# Tuning an antibody Fv against clostridial Veg protein

The target is Veg, a small protein from Clostridia, though this sequence may cover just one domain. The site is mainly one face of a helix near the N-terminus, plus neighbouring loop and strand residues.

Target sequence: MENMKTIASIKRNIQDHVGDKVTLKANGGRKKVLINNGIIESAHPSIFVVRLDSEDQRTVSYSYSDVLTKTVQLDFSL

Starting Fv: VH: EVTLKESGPALVKPTQTLTLTCTFSGFSLATDGTGAGWIRQPPGKALEWLANIYQFDEKYYNPSLKNRLTISKDTSKNQVVLTMTNMDPVDTATYYCARTRQGAFMVWGQGTMVTVSS VL: DIQMTQSPSSLSASVGDRVTITCLASEDIDNYLAWYQQKPGKAPKLLIYAASTLQSGVPSRFSGSGSGTDYTLTISSLQPEDFATYYCQQSFDMSLTFGGGTKVEIK

Predicted structure:
Amino acid sequence: MENMKTIASIKRNIQDHVGDKVTLKANGGRKKVLINNGIIESAHPSIFVVRLDSEDQRTVSYSYSDVLTKTVQLDFSL
Amino acid sequence: EVTLKESGPALVKPTQTLTLTCTFSGFSLATDGTGAGWIRQPPGKALEWLANIYQFDEKYYNPSLKNRLTISKDTSKNQVVLTMTNMDPVDTATYYCARTRQGAFMVWGQGTMVTVSS
Amino acid sequence: DIQMTQSPSSLSASVGDRVTITCLASEDIDNYLAWYQQKPGKAPKLLIYAASTLQSGVPSRFSGSGSGTDYTLTISSLQPEDFATYYCQQSFDMSLTFGGGTKVEIK
Repeated sequence: MENMKTIASIKRNIQDHVGDKVTLKANGGRKKVLINNGIIESAHPSIFVVRLDSEDQRTVSYSYSDVLTKTVQLDFSL
Repeated sequence: EVTLKESGPALVKPTQTLTLTCTFSGFSLATDGTGAGWIRQPPGKALEWLANIYQFDEKYYNPSLKNRLTISKDTSKNQVVLTMTNMDPVDTATYYCARTRQGAFMVWGQGTMVTVSS
Repeated sequence: DIQMTQSPSSLSASVGDRVTITCLASEDIDNYLAWYQQKPGKAPKLLIYAASTLQSGVPSRFSGSGSGTDYTLTISSLQPEDFATYYCQQSFDMSLTFGGGTKVEIK
């Protein structure tokens, strides 16, 4: 369903969600789905940063191409 | 509360360049990550998208008008500027600026009427 | 370029009627669709974005539905203040396009 997005449209979408809650879904190497909750902390020209709401407020960054290739999937629903 | 106001000439002669300014209040172009755009509407006709500009100075234009349009922002004045070259009477329209989020135009200015005639 | 075809171009309806306006995209736009209401002499007002999400402050009688290429705006019980022209707009790609508009007149 989301296969037709470009880097530009993905970047636009993430920029509009800075400060919003997000659920990250990543495909683990062992056929596991790893799910993390957080907030989009910042967006930059090539990457965006998510602050995870687990443990020690760890941040993680992804490229917009990571979303395009579905290496990470984002859900802004709540 | 975010508000937008268009300013610019009400009358432009054919072949001249139109410059329109959109001034934002209640929202900082320097720090906020949303986009802005321009839309026009000829009298009695449909809305037509012109251009958008986003946080990292990414710019997108209506392909049929791309050679005539330039969009920019001046964060020190909290303004977005549209320039349209080689104006023609068919370009007579109300010009709106708007704040965009998720591809939708969430907040619109009141619009400014621009007439192109000799 | 994604073309947006809106129908009907105009309609007349009575207060209390259910009104349906359709928007057809020339290709799948994956719910990247917004609906606007515009009254004469005023700027457009966002009603719905992401095909079905109601903008804050918009009455619940407005709803959006559809997927793929076919999208619908529904007014469940038409009110006198709903006399306006309605526009759809796609944002699937970065070259945004509006529909031609639907004028709704109250009988």

All structures and binding effects here are model predictions, so experiments could disagree. Binder residues carry HC (heavy chain) or LC (light chain), numbered sequentially along each chain, and unprefixed residues belong to the target. Each trial is compared with the parent, meaning the best design so far.

## Trial 1: HC Arg101Tyr, HC Gly103Glu, LC Asp30His

HC Arg101 hydrogen-bonds to the Asp16 backbone and forms a salt bridge with Asp20. HC Gly103 just grazes Asp16, and LC Asp30 rests against Met1.

Compared with the parent, this variant shows a large loss of predicted affinity. It has no reliable bound structure, but removing a positive charge and adding a negative one near two target aspartates plausibly hurts.

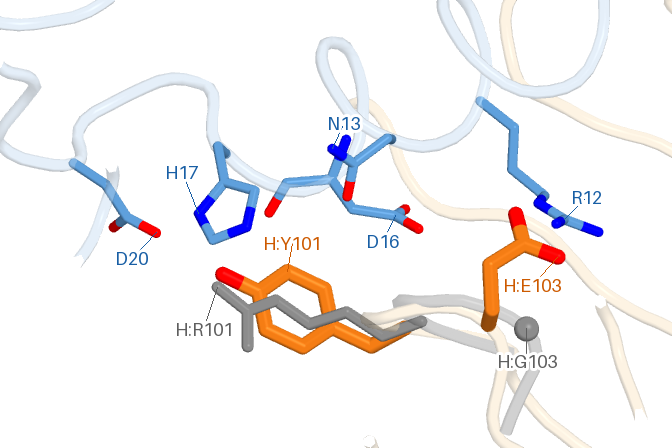
HC Arg101Tyr and HC Gly103Glu are overlaid on the parent's pose near Asp16 and Asp20, with old side chains gray, new ones orange and target residues blue. Each close-up shows one of several predicted models, with close polar atoms joined by dashes; only those that persist from model to model count as bonds in the text.

## Trial 2: HC Gln102Arg

HC Gln102 hydrogen-bonds to Asp16 through its backbone. The short version for this swap: much better predicted binding.

HC Arg102 bonds backbone to backbone with Asp16, lies against His17 and forms a salt bridge with Asp20. Elsewhere, HC Gln55 and HC Gly103 gain backbone hydrogen bonds to Gln15 and Asp16 respectively, and LC Tyr32 meets Asn13. A long cation seems to suit this acidic patch, and the variant becomes the parent.

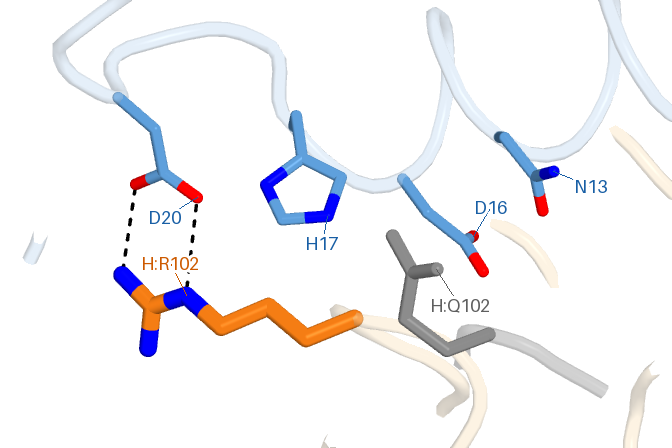
HC Gln102Arg is shown with Asn13, Asp16, His17 and Asp20.

## Trial 3: HC Glu58His, HC Arg101Ser, LC Ser91Asn

HC Glu58 pairs with Lys11 and hydrogen-bonds to Gln15. HC Arg101 engages Asp20 and the backbones of Asp16 and Val18, while the LC Ser91 backbone bonds to Arg12.

Per the model, these swaps probably impair recognition severely. No dependable pose emerges. Giving up salt bridges at both ends of the site could explain it, though no single swap can be blamed.

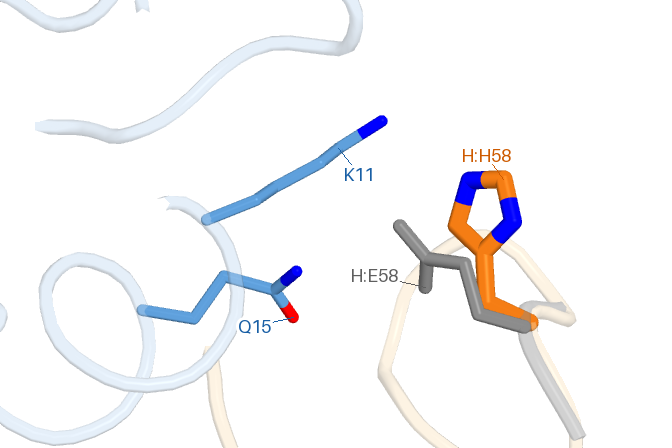
HC Glu58His is overlaid on the parent's pose beside Lys11 and Gln15.

## Trial 4: HC Phe56Asp, LC Ser91Asp, LC Met94Pro

HC Phe56 nestles against Lys11, Gln15, Ala43, His44 and Pro45. In CDR-L3, LC Ser91 bonds to Arg12, and LC Met94 covers Ala8, Ser9 and Arg12.

Against the parent, this set is predicted to make a far poorer binder. The model cannot place it with confidence. Aspartate cannot reproduce an aromatic ring's packing, and proline may distort the light-chain loop, but their effects are not separated here.

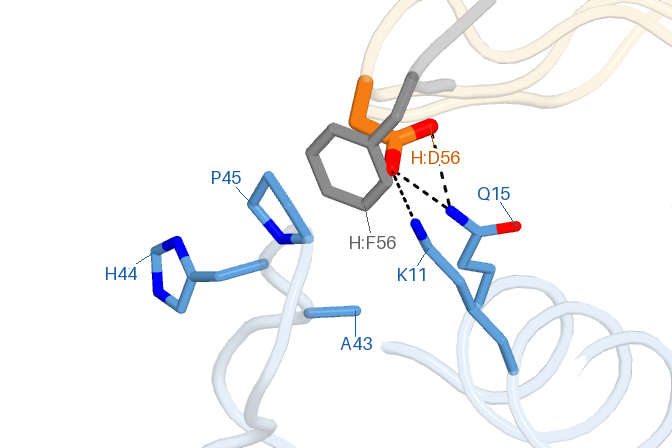
HC Phe56Asp appears among Lys11, Gln15, Ala43, His44 and Pro45.

## Trial 5: LC Ser91Asp

This swap now stands alone, at a serine whose backbone hydrogen-bonds to Arg12. Relative to the parent, the variant shows a steep drop in computed affinity.

There is no trustworthy pose, and a backbone contact does not explain the side-chain preference. A charge may be hard to accommodate here, especially with Asp16 nearby. This swap alone could have been enough to sink trial 4.

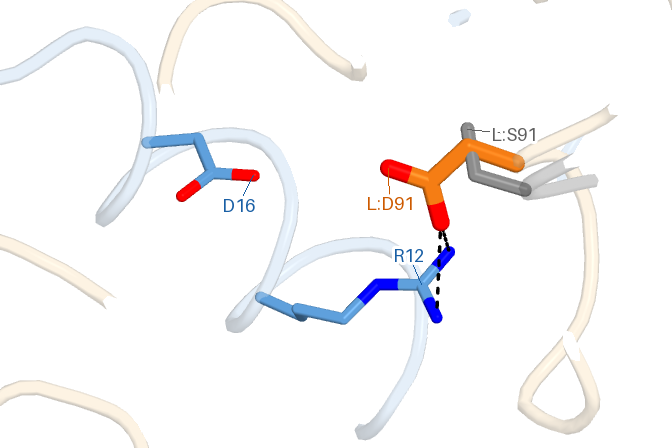
LC Ser91Asp is shown with Arg12 and Asp16.

## Trial 6: HC Tyr54Phe, HC Arg101Pro, LC Asn31Gly

HC Tyr54 leans on Arg12, and HC Arg101 holds Asp16, Val18 and Asp20. LC Asn31 has no consistent partner on the target.

In short: binding is expected to be much worse, with no settled pose. Proline is a reasonable suspect, since it removes the side chain's hydrogen-bond donors and constrains CDR-H3, but the other swaps may contribute.

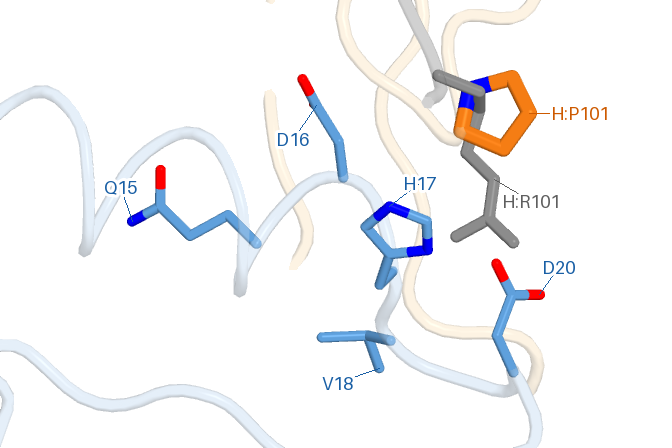
HC Arg101Pro is drawn near Asp16, Val18 and Asp20.

## Trial 7: HC Glu58Asp

HC Glu58, in CDR-H2, forms a salt bridge with Lys11 and a hydrogen bond with Gln15. According to the model, shortening it probably enhances recognition.

HC Asp58 keeps both interactions and also sits snugly against Lys11. HC Tyr54 gains packing with Gln15 and Asp16, plus a hydrogen bond to the latter. In exchange, HC Gln55 and HC Phe56 lose their Gln15 contacts, and HC Arg101 loses its bond to the Asp16 backbone. The shorter acid may let the loop seat more favorably. This is the new parent.

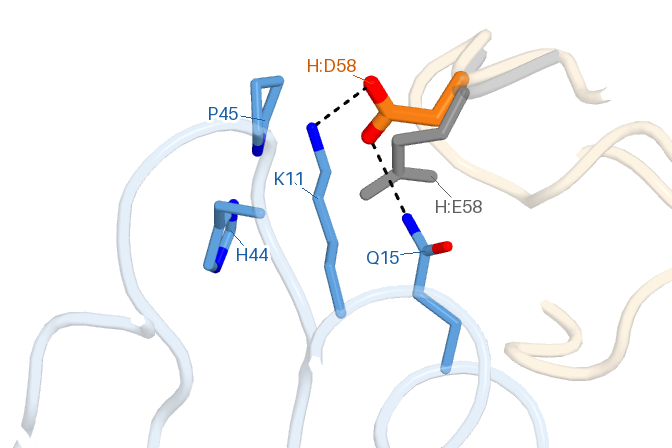
HC Glu58Asp is shown near Lys11 and Gln15, with the old binder overlaid on the new pose.

## Trial 8: HC Arg102Pro

HC Arg102 has a main-chain hydrogen bond with Asp16, lies along His17 and Asp20, and pairs with the Asp20 charge. Set against the parent, the proline variant is predicted to be a much poorer binder.

HC Pro102 still touches Asp16 and His17, but the salt bridge and backbone bond disappear. Proline has neither a charge nor a backbone NH, which likely accounts for the loss.

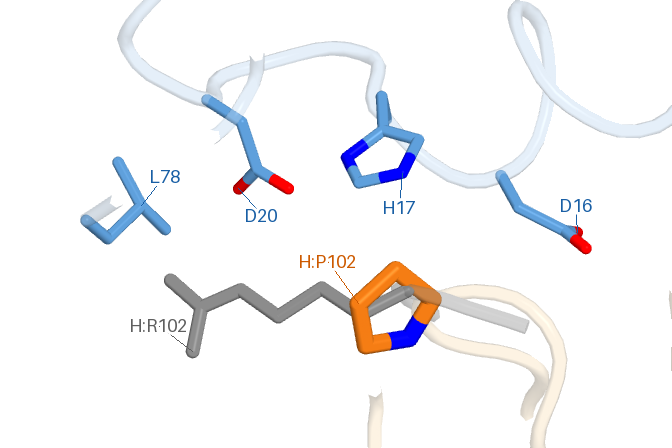
HC Arg102Pro appears with Asp16, His17, Asp20 and Leu78.

## Trial 9: HC Tyr54Arg

HC Tyr54 lies across Arg12, Gln15 and Asp16, and hydrogen-bonds to Asp16. Next to the parent, the binder carrying arginine shows a large loss of modelled affinity.

No convincing complex forms. Although arginine might pair with Asp16, it gives up the ring's flat packing surface and may be repelled by Arg12.

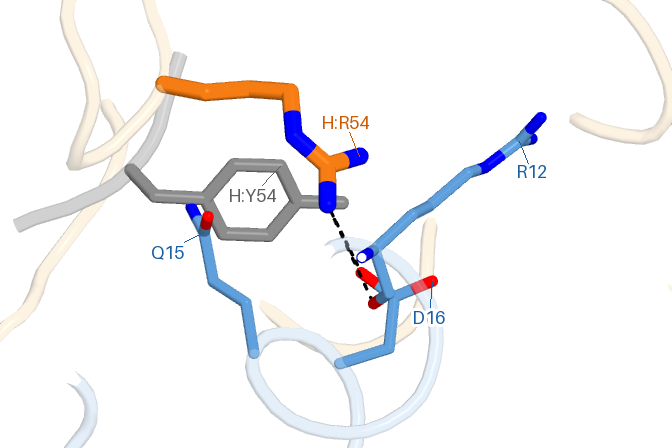
HC Tyr54Arg is shown beside Arg12, Gln15 and Asp16.

## Trial 10: HC Asp58Val

HC Asp58 touches Lys11, pairs with its charge and hydrogen-bonds to Gln15. The short version for valine: binding is predicted to be far weaker.

The pose is uncertain, but a valine side chain can make neither polar interaction. That suggests this position needs the acidic group as well as a compact size.

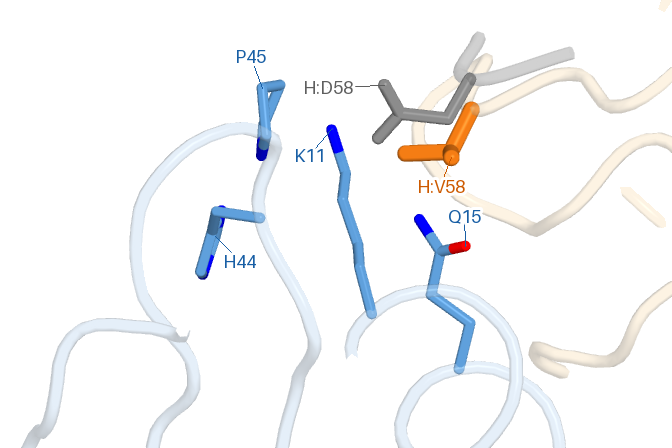
HC Asp58Val is overlaid on the parent's pose near Lys11, Gln15, His44 and Pro45.

## Trial 11: HC Arg101Asn, HC Arg102Lys, LC Met94Leu

Both HC arginines form salt bridges with Asp20, and HC Arg102 also contacts Asp16 and His17. LC Met94 touches Ala8 and bonds to Arg12 through its backbone. Per the model, the combination probably improves recognition.

HC Asn101 trades the salt bridge for hydrogen bonds with Asp16 and Asp20, while HC Lys102 preserves its predecessor's contacts. LC Leu94 adds packing against Ser9 and Arg12. HC Tyr54 loses its hydrogen bond to Asp16, and LC Leu96 loses touch with Arg12. One cation may be enough for Asp20, and leucine may fit the helix better, but the credit cannot be divided. All three swaps carry forward.

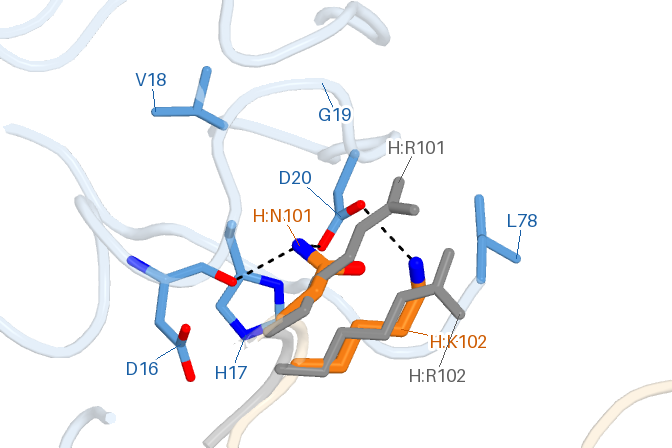
HC Arg102Lys and HC Arg101Asn are drawn with Asp16, His17, Val18 and Asp20.

## Trial 12: HC Lys102His

HC Lys102 bonds to the Asp16 backbone, rests on His17 and Asp20, and forms a salt bridge with Asp20. Against the parent, histidine is predicted to leave the Fv a poorer binder.

HC His102 keeps the backbone bond but offers Asp20 only a hydrogen bond, and the His17 packing goes. HC Asn101 loses its hydrogen bonds, although HC Tyr54 regains its bond to Asp16. Shorter and mostly neutral, histidine probably lacks the reach and charge this spot favors.

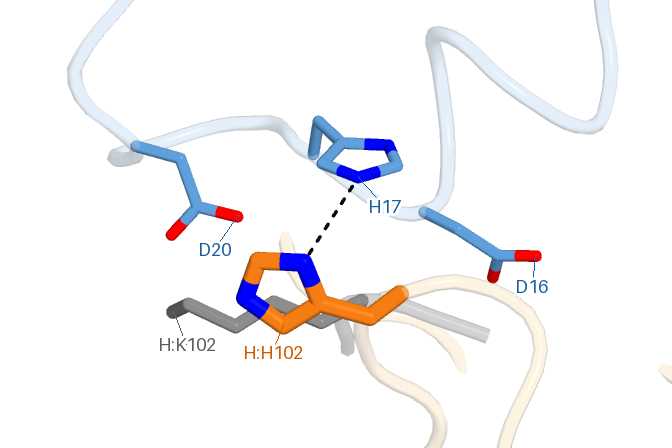
HC Lys102His is shown with Asp16, His17 and Asp20.

## Trial 13: HC Asp58Gly, HC Tyr60Val, LC Leu94Met

HC Asp58 holds Lys11 and Gln15, HC Tyr60 leans on Arg12 and hydrogen-bonds to Gln15, and LC Leu94 covers Ala8, Ser9 and Arg12.

Compared with the parent, this variant shows a sharp fall in predicted affinity and cannot be reliably positioned. Earlier parents carried LC Met94, so suspicion falls mainly on the HC swaps, which strip polar partners from Lys11 and Gln15.

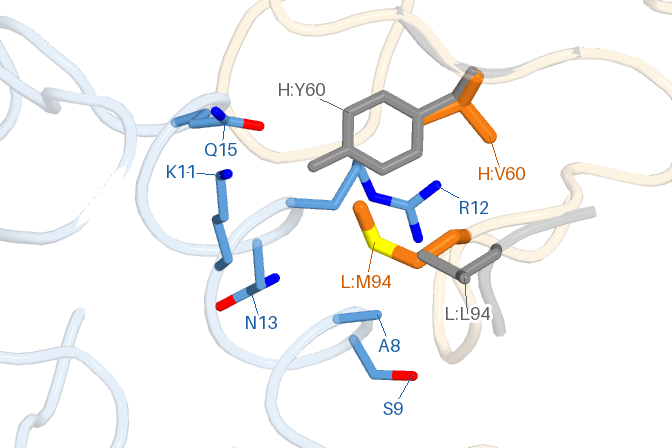
LC Leu94Met and HC Tyr60Val are overlaid on the parent's pose near Ala8, Ser9, Arg12 and Gln15.

## Trial 14: HC Gln55Tyr, HC Tyr60Asp, LC Ser91Tyr

HC Gln55 hydrogen-bonds to the Ala43 backbone, HC Tyr60 contacts Arg12 and Gln15, and the LC Ser91 backbone bonds to Arg12.

In brief: much worse predicted binding. Without a credible pose the cause stays open. Crowding by either new tyrosine is possible, as is the cost of removing a ring from beside Arg12.

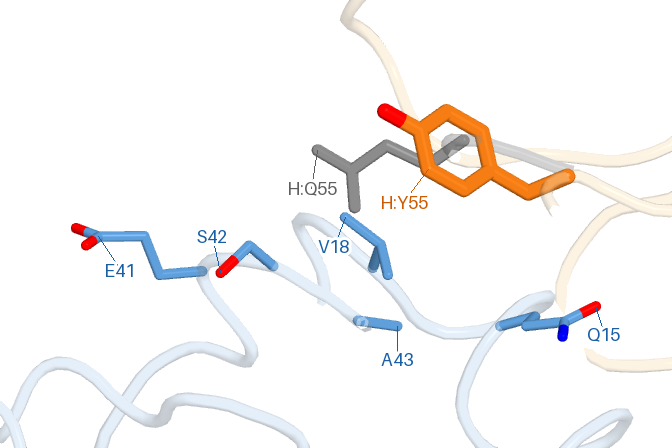
HC Gln55Tyr appears with Gln15, Val18, Glu41, Ser42 and Ala43.

## Trial 15: HC Gly103Arg

HC Gly103, in CDR-H3, makes a backbone hydrogen bond to Asp16. By the model's account, arginine here probably impairs recognition badly.

HC Arg103 hydrogen-bonds to Asn13 and presses against Asn13, Asp16 and His17, but its charge lands close to Arg12. HC Asn101 loses its hydrogen bonds, while HC Tyr54 regains its bond to Asp16. Repulsion and a disturbed loop seem to outweigh the added contacts.

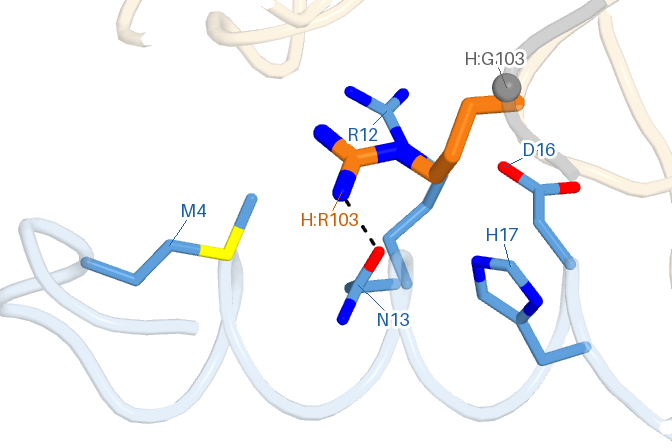
HC Gly103Arg is shown among Arg12, Asn13, Asp16 and His17.

## What this target wants from a binder

The best design is the trial 11 variant, predicted to bind far better than the start and modelled with a confident interface. It carries HC Glu58Asp, HC Arg101Asn, HC Gln102Lys and LC Met94Leu.

Final Fv: VH: EVTLKESGPALVKPTQTLTLTCTFSGFSLATDGTGAGWIRQPPGKALEWLANIYQFDDKYYNPSLKNRLTISKDTSKNQVVLTMTNMDPVDTATYYCARTNKGAFMVWGQGTMVTVSS VL: DIQMTQSPSSLSASVGDRVTITCLASEDIDNYLAWYQQKPGKAPKLLIYAASTLQSGVPSRFSGSGSGTDYTLTISSLQPEDFATYYCQQSFDLSLTFGGGTKVEIK

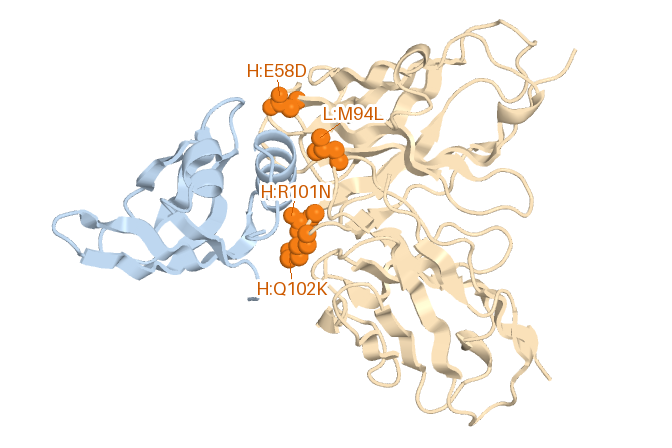
The whole final complex is shown with the target pale blue, the binder pale orange and side chains that differ from the start as orange spheres.

At the acidic patch of Asp16 and Asp20, the predictions favor lysine or arginine at HC 102, with its backbone free to bond to Asp16. Beside it they favor a hydrogen-bond donor with enough reach at HC 101, asparagine or arginine, and glycine at HC 103.

Along the helix, they favor an acid at HC 58 for Lys11 and Gln15, preferably aspartate. HC Tyr54 and HC Tyr60 supply rings against Arg12, while HC Phe56 covers Ala43 and His44. The best model also has hydrophobic LC Leu94 over Ala8, Ser9 and Arg12, small neutral LC Ser91 beside Arg12, and LC Tyr32 and LC Phe92 against the target's N-terminus, though those last two are never varied.

The single swaps argue against arginine at HC 54 or HC 103, aspartate at LC 91, valine at HC 58, and proline or histidine at HC 102. Positive and negative residues sit only a helical turn apart on this target, so the predictions favor charges that reach their partner while staying clear of a like-charged neighbour.